Mutating a nanobody against a gp436 family protein

The target was a gp436 family protein from Bilophila: MAGVTVYATPDQLVALFGEDEMLTLAAGADGELDEARITAAIEWASSEADSYLSARYPTPISPVPPILTNVVGDIARYRLTGHNTLENEVILRRYEKAIEWLLRIAKGLADLPGQDAGGESGDGTDGVGITPGARDWT

The starting nanobody, numbered sequentially rather than by an antibody scheme, was: EVQLVESGGGLVQAGGSLRLSCAASGSISTPIISRWYRQAPGKQRELVASIEKDGFTQYVDSVKGRFTISRDNAENTLYLQMNSLKPEDTAVYYCWDLRDGDDIDTYWGQGTQVTVSS

All structures and mutation effects described here were inferred from computed predictions, not measured.

The first step, G101D with I104L in CDR3, was computed to be unfavorable. In the starting design, the backbone of G101 hydrogen-bonded to target K107, and I104 lay against target L103, R104 and K107. The variant could not be placed reliably, leaving the cause unclear, and the starting design remained the current lead.

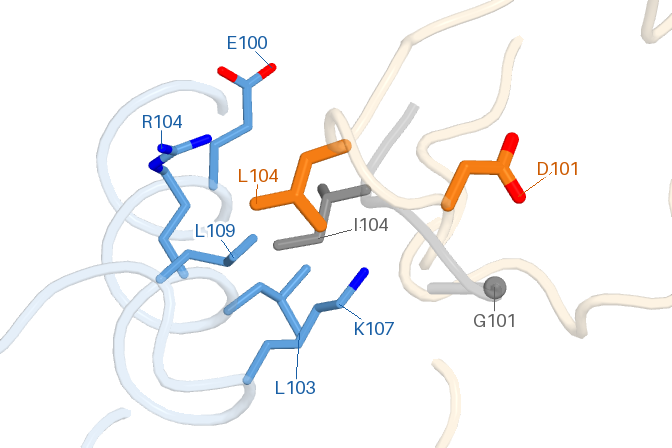
G101D and I104L are shown near target L103, R104 and K107, with old side chains gray, new ones orange and target residues blue. In every panel, a dashed line is a polar contact in that particular model; the text counts only contacts that most of the models share.

Pairing F56G with I104Y was computed to be strongly unfavorable. Glycine removed the CDR2 ring that had rested on target Y78 and R79, while tyrosine added bulk where I104 had met the target helix. Lost packing or crowding could have been responsible, but no dependable pose emerged to distinguish them.

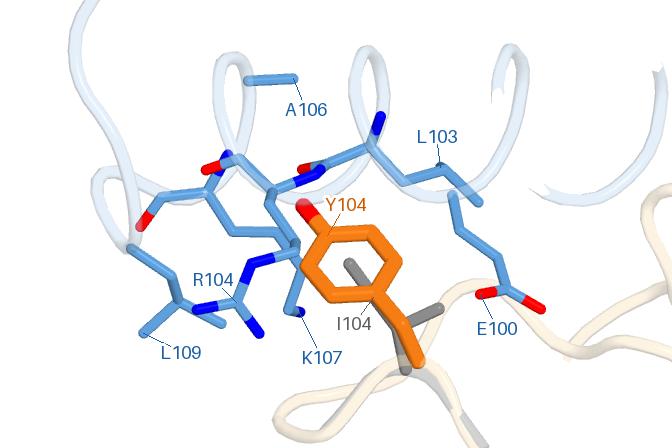
I104Y is overlaid on the earlier pose beside target L103, R104 and K107.

E52D and G55A, both in CDR2, were computed to be strongly favorable and entered the current lead. E52 had hydrogen-bonded to target Y78 and Y95, but sat near the like charge of target E48. The shorter D52 kept the bond to Y78 without that close approach, plausibly easing repulsion. A55 only grazed target H83, where glycine had made no steady contact, and binder I32 gained packing on target I99. Neither mutation was tested alone.

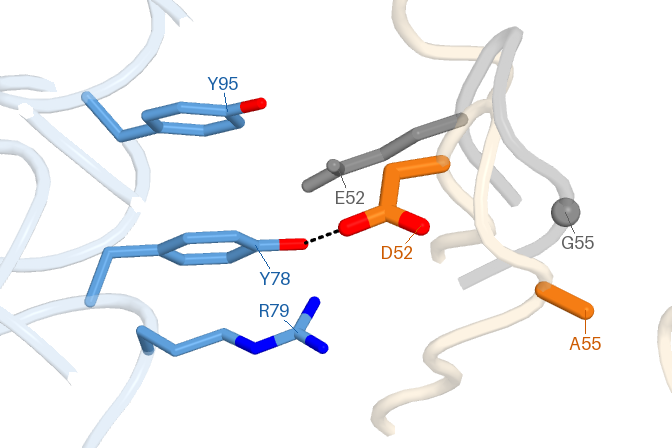
E52D and G55A are shown with target Y78, R79 and Y95.

The next step, T57Y in CDR2, was computed to be favorable and was kept. Both residues hydrogen-bonded to target H83 through their backbone, but tyrosine exchanged threonine's side-chain hydrogen bond for packing against the histidine. A broad aromatic surface apparently suited this loop residue better than a small hydroxyl-bearing side chain.

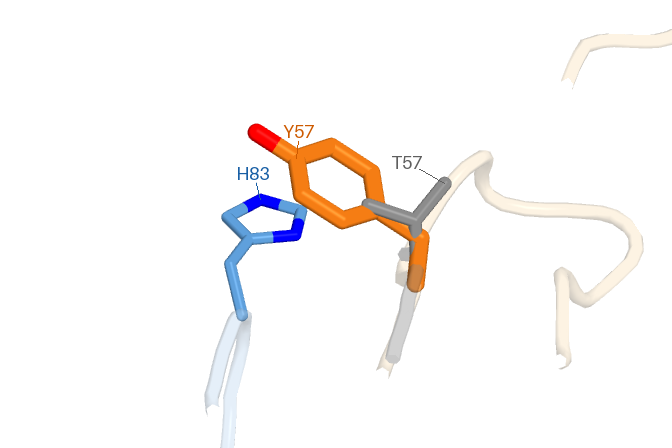
T57Y is shown beside target H83.

For K53I with Y57S, the computed effect was strongly unfavorable. K53 had formed a salt bridge with target E48, whereas isoleucine merely brushed target E48 and Y52. Serine scarcely reached target H83. CDR2 thus gave up a charge pair and its aromatic contact with the histidine together, and either loss may have mattered.

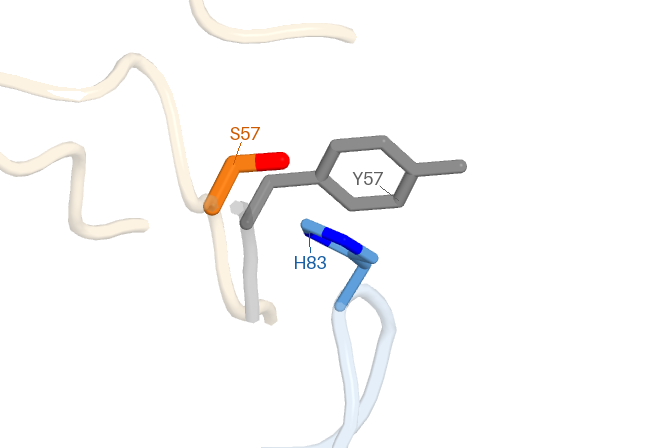
Y57S is shown beside target H83.

In CDR3, W96K with D105E was computed to be unfavorable. Lysine replaced tryptophan's packing on target E96 with a salt bridge. D105 had touched target L103 and paired with target K107, but the longer glutamate held no lasting contact. The new charge pair evidently did not make up for what was lost.

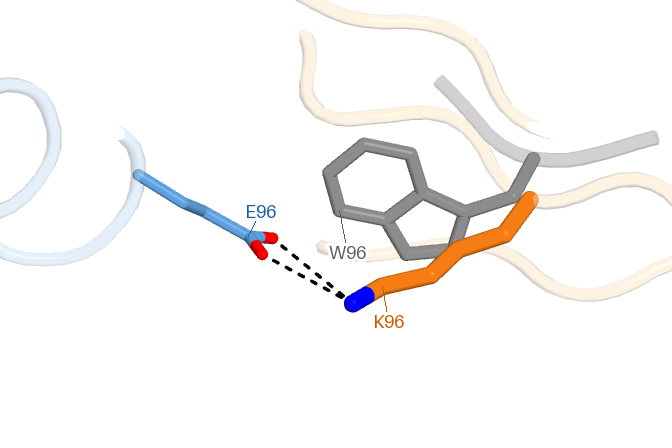
Binder W96K is shown with target E96.

Shortening a CDR2 amide through Q58N was computed to be unfavorable. Glutamine had hydrogen-bonded to the backbone of target G82 and lain against target L86 and L92. Asparagine added bonds to target T81 and the N84 backbone but lost L86, and binder Y59 lost its backbone bond to target N84. Reach seemed to matter more here than extra hydrogen bonds.

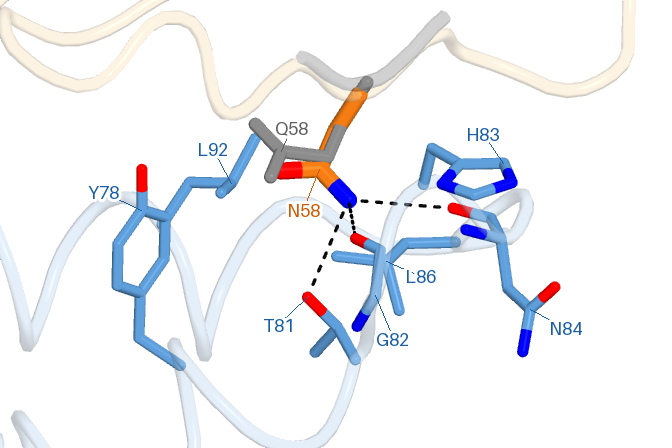
Q58N is shown among target T81, G82, N84, L86 and L92.

Together, R35V and D54V were computed to be strongly unfavorable. In CDR1, R35 had formed a salt bridge with target E96 and a hydrogen bond to the backbone of target L92; valine, short and nonpolar, made neither. V54 settled against target W44, which aspartate had only skimmed, but neighboring binder K53 lost its salt bridge with target E48. The polar losses probably outweighed the added packing.

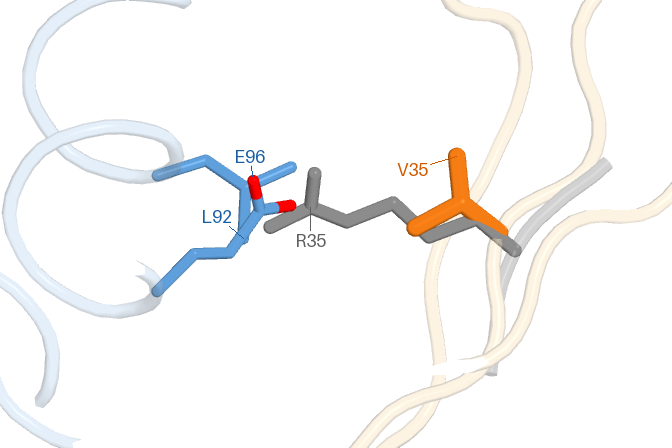
R35V is shown with target L92 and E96.

A step combining W96P and R99K in CDR3 was computed to be strongly unfavorable. W96 had rested on target E96, while R99 had hardly met target L103. Proline removes the large ring and constrains the backbone, which might have disturbed the base of the loop, although the modelled pose was too uncertain to confirm this.

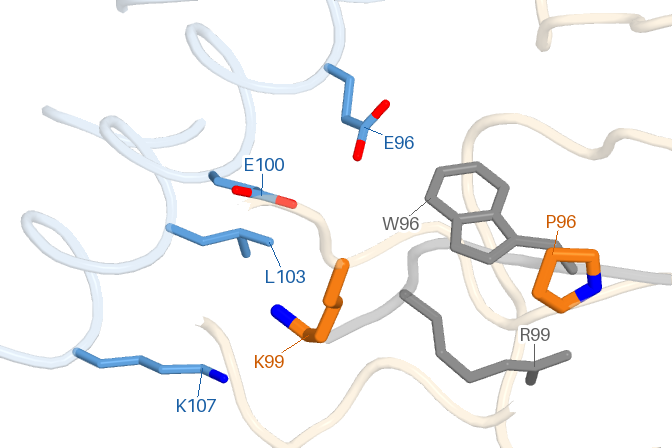
W96P and R99K are overlaid on the earlier pose near target E96, E100 and L103.

R35E with D52E gave a strongly unfavorable computed result. No trustworthy pose was found, but the earlier contacts suggested repulsion: one glutamate replaced the arginine paired with target E96, and the other restored the longer acid that had approached target E48.

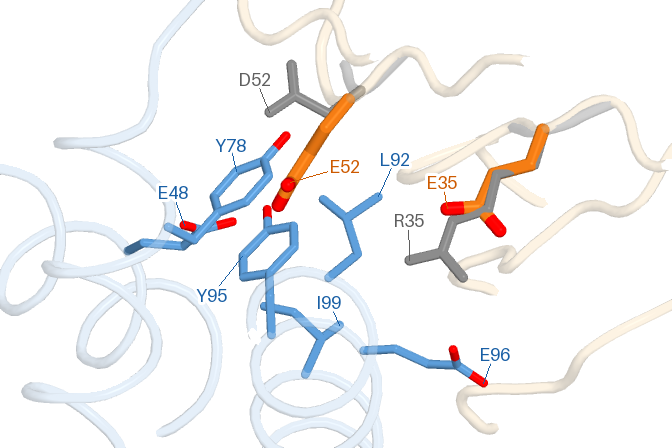
R35E and D52E are overlaid on the earlier pose near target E48, Y78 and E96.

R35Q with Y59F was computed to be roughly neutral, and the current lead stayed unchanged. Glutamine still reached target E96, through a hydrogen bond instead of a salt bridge. The backbone bond of binder residue 59 moved from target N84 to L86, and binder Y37 gained a hydrogen bond to target R93. A positive charge at position 35 therefore seemed dispensable, at least alongside these adjustments.

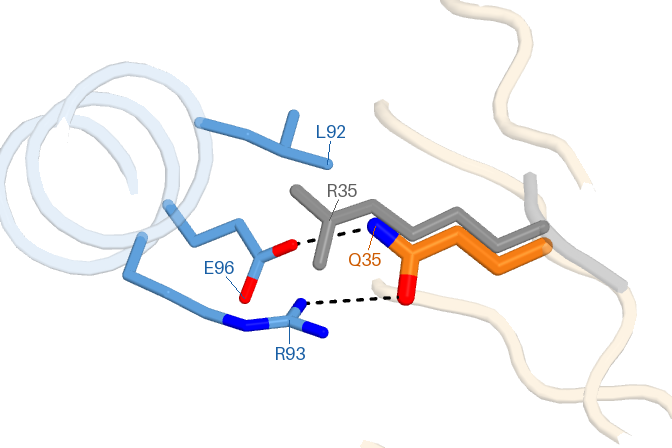
R35Q is shown with target L92, R93 and E96.

When I32F accompanied Q58S, the effect was computed to be strongly unfavorable. In CDR1, phenylalanine met the same target residues as isoleucine: Y52, I99 and L103. Serine, however, lost glutamine's bond to target G82 and its packing on target L86 and L92. This again suggested a need for length at position 58, though the bulk of F32 may also have contributed.

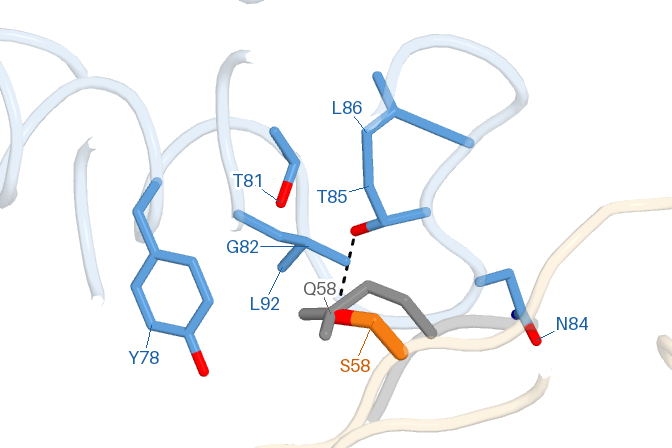
Q58S is shown among target G82, N84, T85, L86 and L92.

The CDR3 mutations D100G and D102K were computed to be strongly unfavorable. Glycine gave up the salt bridge from D100 to target K107 and most of its contact with target L103. Residue 102 only brushed K107 before and after. Removing two acids and adding a base probably made the loop a poorer partner for that lysine.

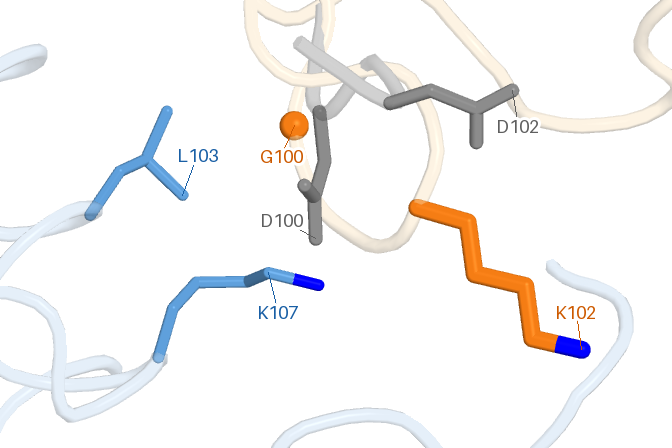
D100G and D102K are shown near target L103 and K107, with the old binder overlaid on the new pose.

Y59D with D105L was computed to be favorable, and both mutations joined the current lead. In CDR2, D59 kept the backbone bond to target N84, added another to target L86 and hydrogen-bonded to target T85. In CDR3, L105 gave up aspartate's salt bridge but lay along target L103, R104 and K107, plausibly using the nonpolar stems of the two basic residues. The gain could have come from either site or both.

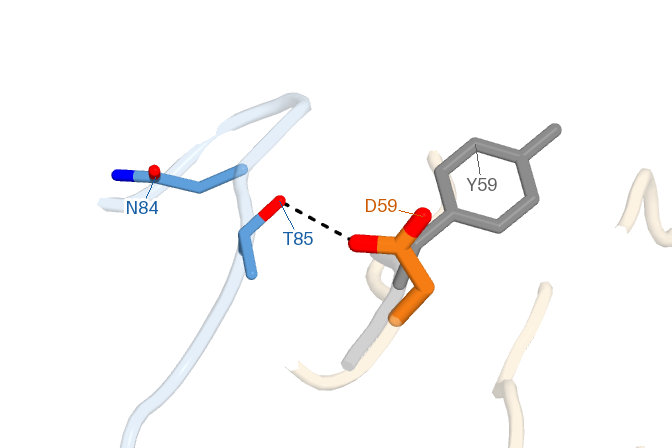
Y59D is shown with target N84 and T85.

The computed outcome of D52E with D103T was strongly unfavorable. Glutamate touched more of the target, including W44 and Y95, but again approached target E48, which lost its salt bridge with binder K53. D103T cost only a glancing contact with target L109, so repulsion at position 52 was the likelier cause, consistent with the earlier steps there.

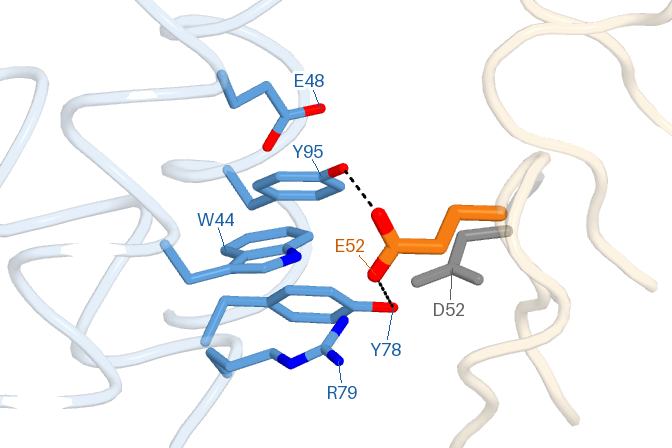
D52E is shown among target W44, E48, Y78 and Y95.

On its own, D59E was computed to be unfavorable. The backbone bonds to target N84 and L86 survived, but the hydrogen bond to target T85 gave way to simple packing. The extra methylene presumably carried the carboxylate out of position.

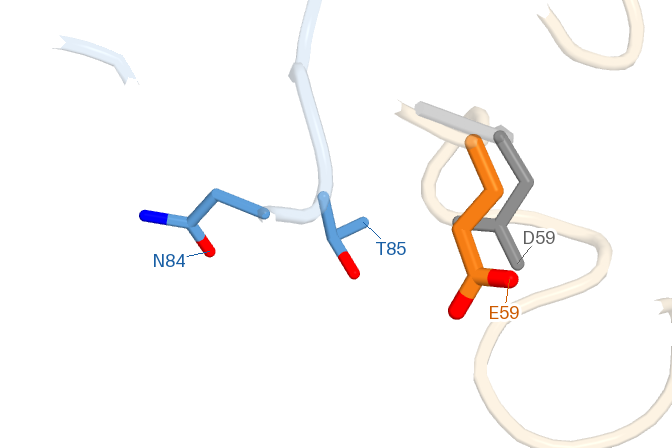
D59E is shown with target N84 and T85.

The best design carried E52D, G55A, T57Y, Y59D and D105L. It had a confidently predicted interface and was computed to be far more favorable than the start: EVQLVESGGGLVQAGGSLRLSCAASGSISTPIISRWYRQAPGKQRELVASIDKDAFYQDVDSVKGRFTISRDNAENTLYLQMNSLKPEDTAVYYCWDLRDGDDILTYWGQGTQVTVSS

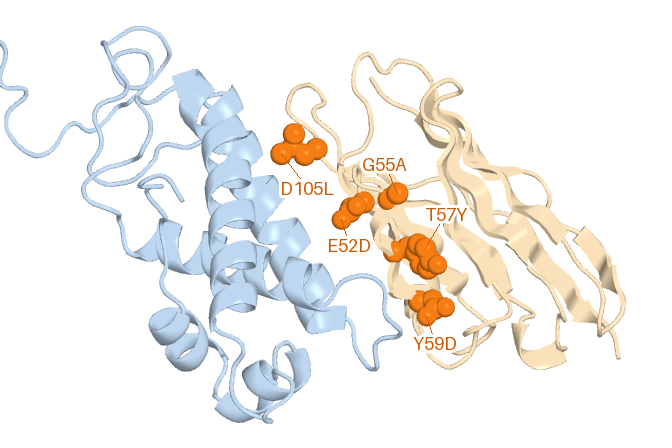
The final complex is shown with the target pale blue, the binder pale orange and the mutated side chains as orange spheres.

Against this target, the predictions favored a CDR2 with closely matched side-chain lengths. They preferred aspartate at 52 for target Y78, lysine at 53 for target E48, and an aromatic ring at 57 for target H83, with F56 retained beside it. Glutamine at 58 reached target L86 and L92, and aspartate at 59 bonded to target T85 while its backbone paired with the surrounding loop. Single mutations supported the choices at 57, 58 and 59; the other preferences rested on paired changes.

Along the target helix, the predictions favored a long hydrogen-bond donor at binder position 35 and tryptophan at 96, both facing target E96, with an acid at 100 for target K107 and leucine at 105 against target L103, R104 and K107. They argued against glutamate at 52 or 59, a shorter residue at 58, valine or an acid at 35, and stripping the rings from 56, 57 or 96. An added hydrogen bond or salt bridge was no guarantee of better predicted binding when it came with lost packing or brought like charges together.